This site on a DUF4398 domain-containing protein from a Phycisphaerae bacterium posed a mixed chemical problem. A binder had to cover hydrophobic side chains lying beside acidic ones, while finding partners for backbone groups exposed at the ends of helices.

Target sequence: MPRLSCALIPLTLVMVLTGCQSNEAFQASLRSASNDISNGRLDSARLTLNEANSLASGAVEHQKVADLNAVINGAEAMIDGRPEAAASAWSSVKDSRLRQQIEHEAEVMGINLKSNHQEDAR

Starting minibinder, 68 residues: MEPRFELSPRQLERLRRNPRFRERSASVRSPEEFARVLPLILGLSYARAPGFPEAARRFFEEWRRAER

Here is the predicted structure of the unmutated complex.
């Protein structure tokens, strides 16, 4: 069942985003939020990301929080049946590995992640 | 005590009004089929979340009971 392997990659990459940082409280908050996102607990994830953002000490860590909030915003839009809003939220993710995984998942779900930003210049 | 997949009552209410959910769920006849359809609506990774099949079954039963 090859498609199951592809579905696991986004969860694993989100967990890996916490590596290499010296701020262990920040990293633990990111892992906790990532786990909540993976389990559909989007309200808990957002609260944990607020805490992570208060612990973030620079632009890189703030961007990691922003990326996970964008993932949550897209997941919320999917609950509402607004795939264009989900695509917009997910297209704002800047981490390239996370974005590639989101693009794969969106394609299977029939969601067009057309970049409206010229920064994606291929 | 690892978190299990769960949608809050507010999220479930919003999902019931979701036109995409309504269309894809209209022909679903079993909790097992529902568990395969939900990830296509919500996110493919949810299919592998701990407790997802049981949460999907509970939602399917509640949703079918609330059907007029």
């Amino acid at each position: 069942m090859p498609r199951l392997s592809c579905a696991l990659i986004p969860l694993t990459l989100v967990m890996v985003l916490t590596g290499c940082q010296s701020n262990e409280a920040f990293q633990a908050s990111l892992r906790s939020a990532s786990n909540d996102i993976s389990n559909g607990r989007l309200d808990s994830a957002r609260l944990t990301l607020n805490e992570a953002n208060s612990l973030a000490s620079g632009a890189v860590e703030h961007q990691k929080v922003a990326d996970l909030n964008a993932v949550i915003n897209g997941a919320e839009a999917m609950i509402d049946g607004r795939p264009e809003a989900a695509a917009s939220a997910w297209s704002s993710v800047k981490d390239s590995r996370l974005r590639q995984q989101i693009e794969h998942e969106a394609e299977v779900m029939g969601i067009n992640l057309k970049s409206n930003h010229q920064e994606d210049a291929r | 005590m690892e978190p299990r997949f769960e949608l809050s009552p507010r999220q479930l209410e919003r999902l019931r009004r979701n036109p995409r959910f309504r269309e894809r769920s209209a022909s679903v006849r079993s909790p097992e089929e529902f568990a395969r359809v939900l990830p296509l609506i919500l996110g493919l990774s949810y299919a592998r979340a701990p407790g997802f099949p049981e949460a999907a079954r509970r939602f399917f039963e509640e949703w079918r009971r609330a059907e007029r």

The structures and outcomes described here were computed, not measured, and remain plausible but untested predictions.

In the starting design, the binder's N-terminal loop ran along target Asn39 and Arg41. Binder Arg14 formed salt bridges with target Glu76 and Asp80 and joined several binder side chains around target Ile79. Each variant was made from the best design so far, the baseline, and compared with it.

The first variant changed binder Arg4 to Lys and Asn18 to Ile. The Arg4 backbone had hydrogen-bonded to target Arg41, and Asn18 to the backbone of target Met78 and Ile79. It ranked far worse, with no reliable binding arrangement. Isoleucine cannot make the amide's hydrogen bonds, a likely cause, although neither change was tested alone.

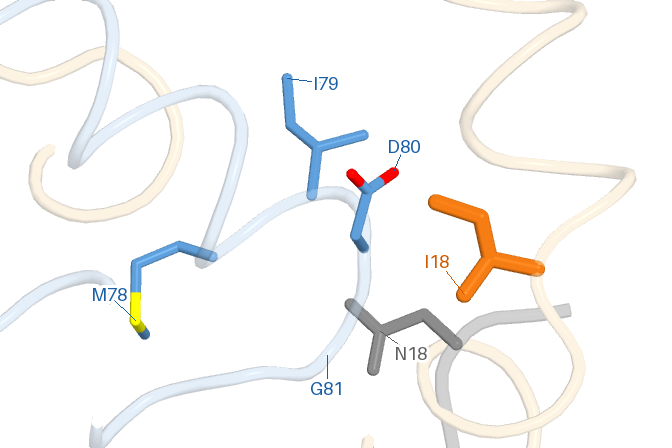
Asn18 to Ile beside target Met78, Ile79, Asp80 and Gly81, with the old side chain gray, the new one orange and target residues blue. Each close-up shows one of several predicted models, with close polar atoms joined by dashes; the text counts only contacts that most of the models share.

Next, binder Arg10 and Arg48 both became Gln. Arg10 had grazed target Asp43, and Arg48 had no lasting partner on the target. The pair was predicted to be neutral and was not kept. Neither glutamine held a contact, suggesting that both positions were peripheral.

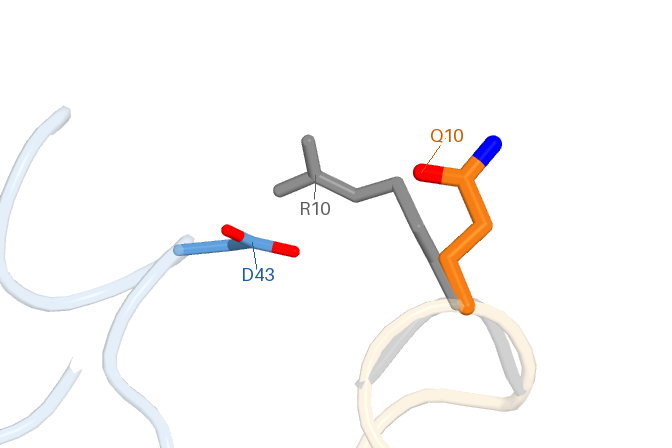
Arg10 to Gln near target Asp43.

Arg4 to Met, Phe5 to Tyr and Glu6 to Lys altered the binder loop along target Asn39 and Arg41, where Glu6 had made a salt bridge to the arginine. This variant scored far below the baseline and could not be placed with confidence. Bringing a positive lysine toward target Arg41 may have contributed.

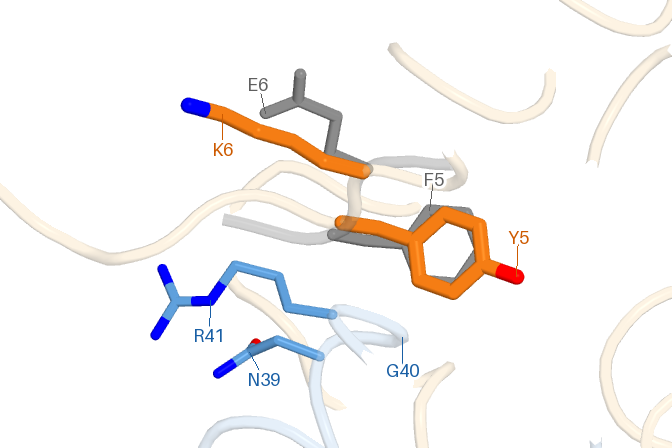
Phe5 to Tyr and Glu6 to Lys beside target Asn39, Gly40 and Arg41.

Leu44 to Glu came with Pro50 to Thr. The leucine had rested against target Glu105, Val108 and Met109, while the proline brushed target Asn39. The changes were expected to reduce affinity greatly, and no convincing complex emerged. A carboxylate probably suited neither the hydrophobic patch nor its neighbouring glutamate.

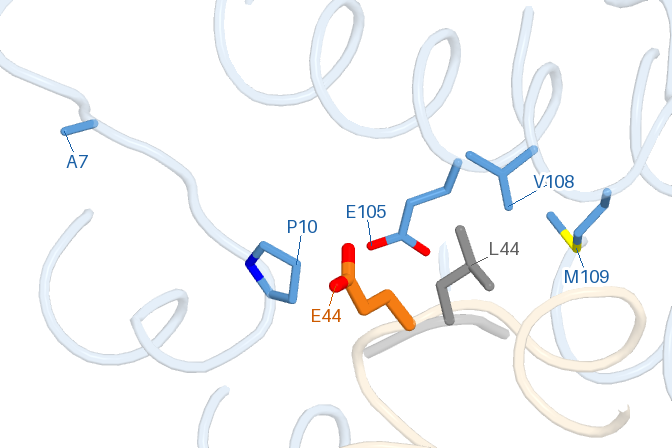
Leu44 to Glu near target Glu105, Val108 and Met109.

Another variant combined Leu44 to Lys, on that same patch, with Pro39 to Trp and Ala49 to Gln. Binder Pro39 had skimmed target Met109, and binder Ala49 had sat against target Asn39. The combination was predicted to be strongly deleterious, leaving the binder's position uncertain. Burying a charge or adding bulk could each have been costly.

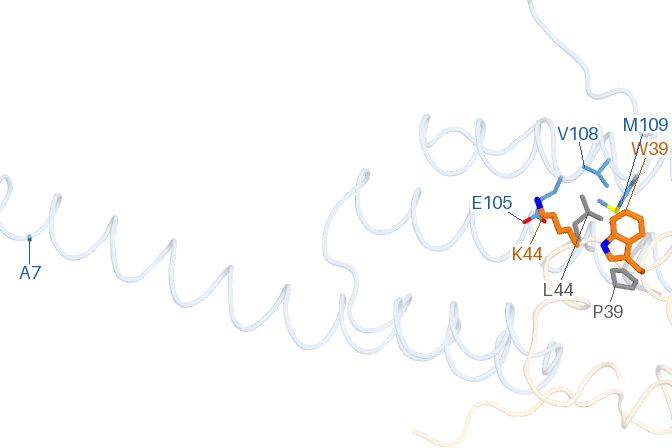
Leu44 to Lys and Pro39 to Trp near target Glu105, Val108 and Met109.

Leu40 to Val and Tyr46 to Leu replaced a leucine at the fringe of target Met109 and a ring lying over target Ser38 and Gly40. The variant ranked much worse and had no well-defined bound position. Perhaps a branched leucine fitted poorly where the flat ring had lain, though the valine could also have mattered.

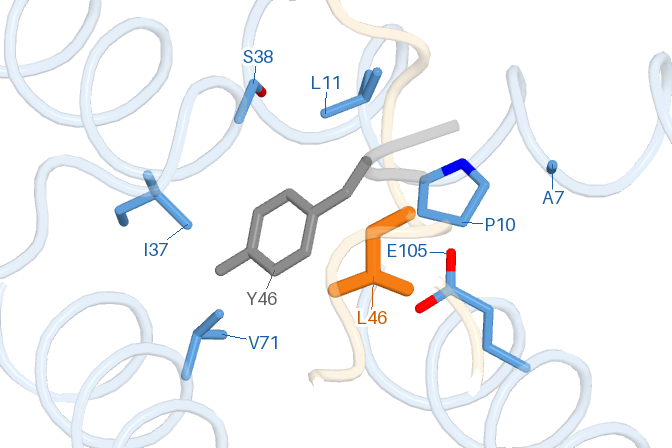
Tyr46 to Leu, overlaid on the baseline pose, near target Ile37 and Ser38.

Asn18 to Tyr and Leu42 to Gln changed two binder residues that had both contacted target Ile79. Affinity was expected to fall sharply, and the modelled complex was unreliable. The likely costs were the asparagine's bonds to the target backbone and the leucine's nonpolar cover.

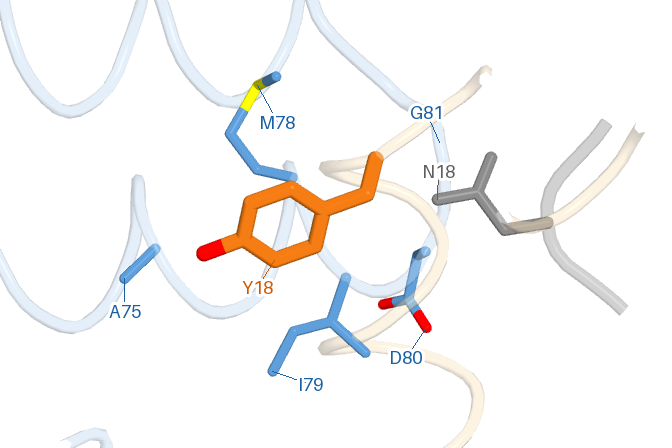
Asn18 to Tyr, overlaid on the baseline pose, beside target Met78, Ile79 and Asp80.

Phe5 to Asn was paired with Leu15 to Met. The ring had leaned on target Asn39, and the leucine had just reached target Ile79. This pair scored far below the baseline, without a credible placement. Losing the ring may have loosened the binder's N-terminal loop.

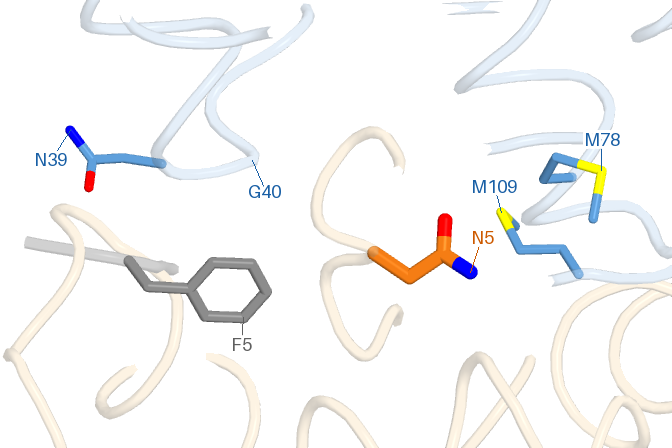
Phe5 to Asn, overlaid on the baseline pose, near target Asn39 and Gly40.

Then came Arg20 to Asn and Leu42 to Tyr. The arginine had hydrogen-bonded to the backbone of target Met109, while the leucine covered target Ile79. The variant ranked far worse, and its docking was uncertain. Asparagine was plausibly too short for that bond, or tyrosine too large for the leucine's space.

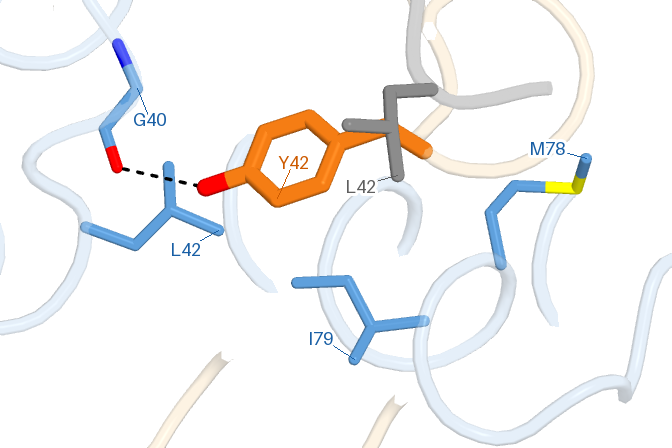
Binder Leu42 to Tyr near target Gly40, Met78 and Ile79.

Leu40 to Ala, Ser45 to Pro and Tyr46 to Leu were tried together. The first two positions had lightly touched target Met109 and Glu105, respectively, and the tyrosine had covered target Ser38 and Gly40. The set was predicted to be highly deleterious and gave no trustworthy complex. Smaller side chains and a proline may have disturbed the junction of the binder's third and fourth helices.

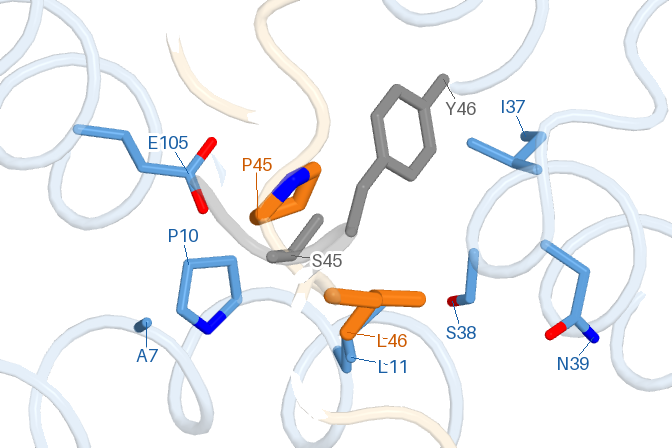
Tyr46 to Leu and Ser45 to Pro, overlaid on the baseline pose, near target Ser38 and Glu105.

Glu2 to Pro and Phe60 to Tyr involved binder residues with no persistent target contact. This variant scored above the baseline and replaced it, so both changes carried forward. Neither new residue engaged the target, and the contacts did not explain the gain.

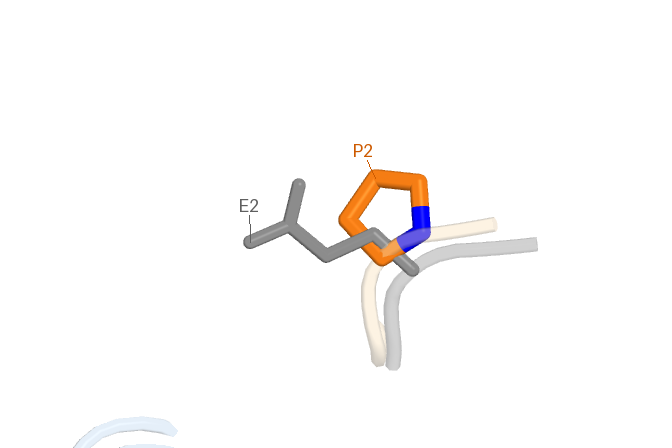
Glu2 to Pro, with no target residue close enough to draw.

Phe5 to Leu, Pro39 to Ile and Tyr46 to Gln followed. The two rings had together covered target Ser38, Asn39 and Gly40, and the proline had grazed target Met109. A large reduction in affinity was expected, with no dependable binding geometry. Removing both rings probably left that stretch poorly covered.

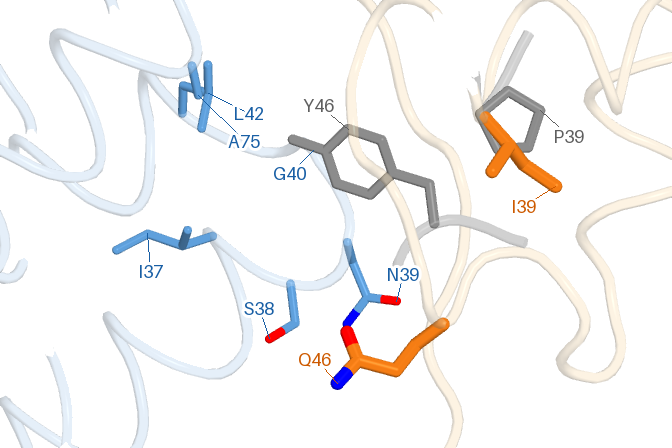
Tyr46 to Gln and Pro39 to Ile, overlaid on the baseline pose, with target Ser38, Asn39 and Gly40.

Pro3 to Glu and Pro39 to Ala replaced two binder prolines, the first in glancing contact with target Asn39 and Arg41, the second with target Met109. The variant ranked worse. Its new contacts included a hydrogen bond from binder Glu3 to target Asn35, but binder Glu6 lost its salt bridge and binder Leu44 left target Met109. The prolines' rigidity may have helped position those residues.

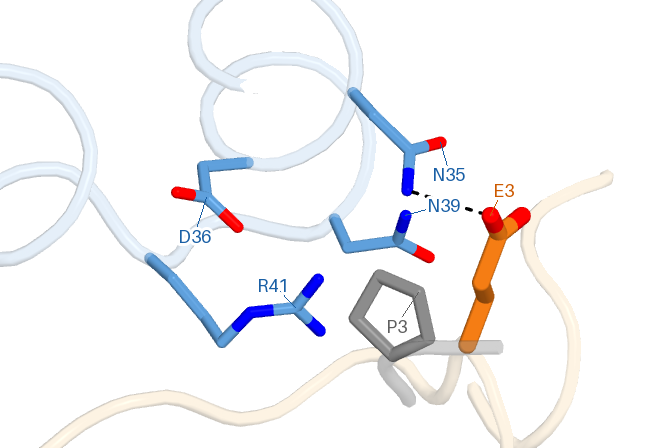
Pro3 to Glu near target Asn35, Asn39 and Arg41.

Leu40 to Ala and Ala49 to Lys changed binder residues that now only brushed the target, the former at Met109 and the latter at Ser38 and Asn39. The result scored far below the baseline and could not be docked convincingly. Such light contacts hardly explained the loss, though lysine may have lacked room.

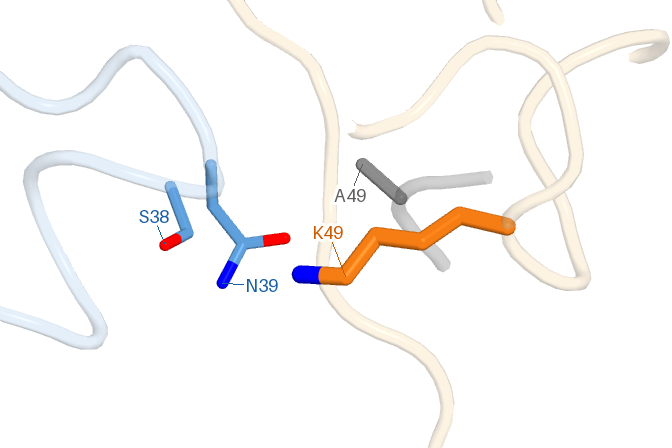
Ala49 to Lys, overlaid on the baseline pose, beside target Ser38 and Asn39.

Met1 to Gln and Leu12 to Lys accompanied Tyr46 to Met. Only the tyrosine had made steady contact, with target Ser38 and Gly40. The trio was predicted to be beneficial and became the baseline. Binder Met46 lay against target Gly40, whose backbone gained a hydrogen bond from binder Gln11. Binder Leu15 settled onto target Ile79, although binder Leu44 lost target Met109. Flexible, nonpolar methionine may have fitted where leucine and glutamine did not, but its contribution was not isolated.

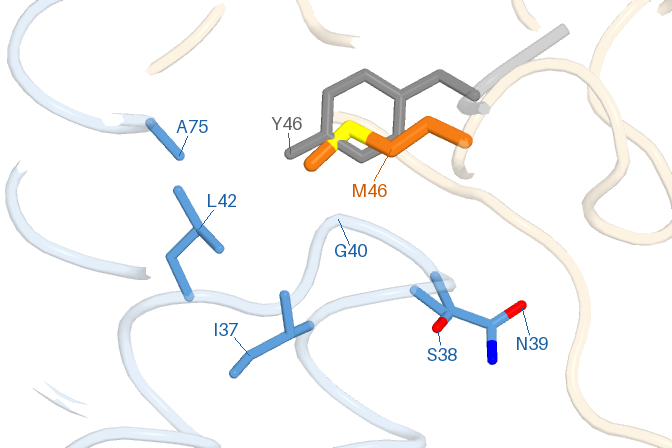
Tyr46 to Met beside target Ser38, Asn39 and Gly40.

Arg4 to Met, Leu40 to Met and Leu42 to Glu came next. These binder residues had, respectively, bonded to target Arg41, skimmed target Val108 and Met109, and covered target Ile79. The variant ranked much worse, and the binder shifted. Its Met4 kept the backbone bond and Arg10 gained salt bridges, but Arg14 lost its packing against target Ile79 and Arg20 its bond to target Met109. Binder Glu42 still lay against target Ile79, probably an unfavourable place for a charge.

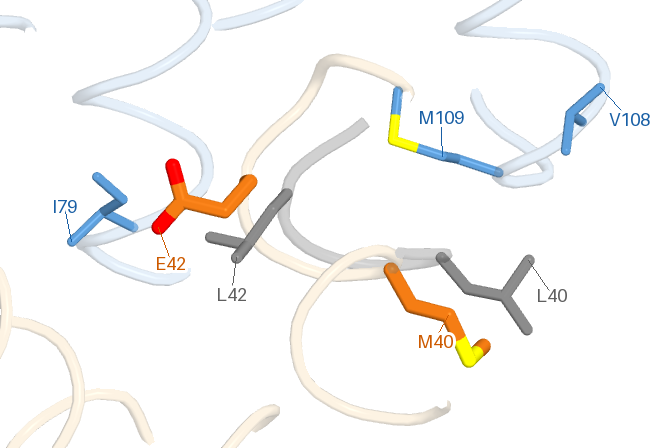
Leu42 to Glu and Leu40 to Met near target Ile79, Val108 and Met109.

Arg24 to Lys was combined with Leu44 to Pro. The arginine had just reached target Met109, and the leucine had rested on target Glu105 and Val108. Together they were expected to enhance affinity, and both were kept. Binder Lys24 made no steady contact, while Pro44 retained the leucine's partners. Proline often suits the start of a helix and may have stiffened this one while keeping the contact uncharged, though the lysine could share the credit.

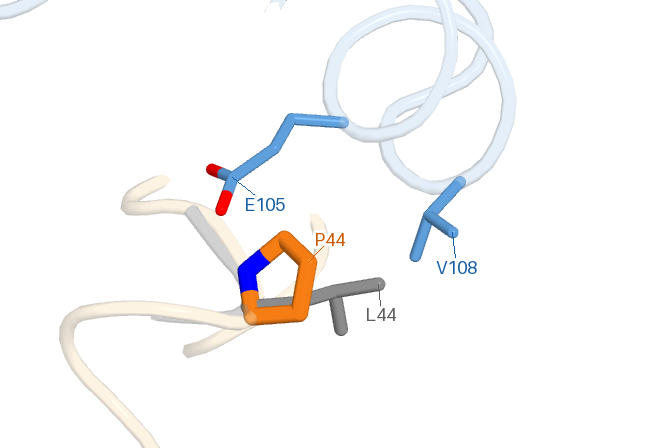
Leu44 to Pro against target Glu105 and Val108.

That variant was the best overall and ranked far better than the start, with a confidently predicted interface. It carried Met1 to Gln, Glu2 to Pro, Leu12 to Lys, Arg24 to Lys, Leu44 to Pro, Tyr46 to Met and Phe60 to Tyr.

Final sequence: QPPRFELSPRQKERLRRNPRFREKSASVRSPEEFARVLPLILGPSMARAPGFPEAARRFYEEWRRAER

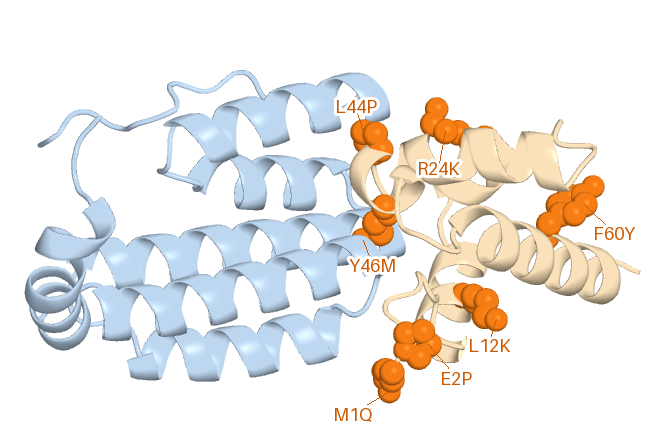
The final complex, with the target pale blue, the binder pale orange and side chains that differ from the start as orange spheres.

The predictions favored a binder that surrounded target Ile79 and hydrogen-bonded to the exposed backbone nearby. On the binder, that meant nonpolar Leu15 and Leu42, amides at Gln11 and Asn18, a positive Arg14 for target Glu76 and Asp80, and a long Arg20 reaching the backbone of target Met109. Along target Ser38 to Arg41, they favored the binder's aromatic Phe5, acidic Glu6, small Ala49, and Met or Tyr at position 46. Against target Glu105 and Val108, they favored uncharged Pro or Leu at binder position 44, with binder Ser45 hydrogen-bonding to the glutamate in the final model.

Because changes always came in groups, these preferences remain inferences. The predictions argued against charge at binder positions 42 and 44, a charge reversal at 6, hydrophobic replacements at 18 and long side chains at 49. They also urged caution with binder Pro39 and Leu40, since every variant that altered either ranked worse despite their faint contact with the target.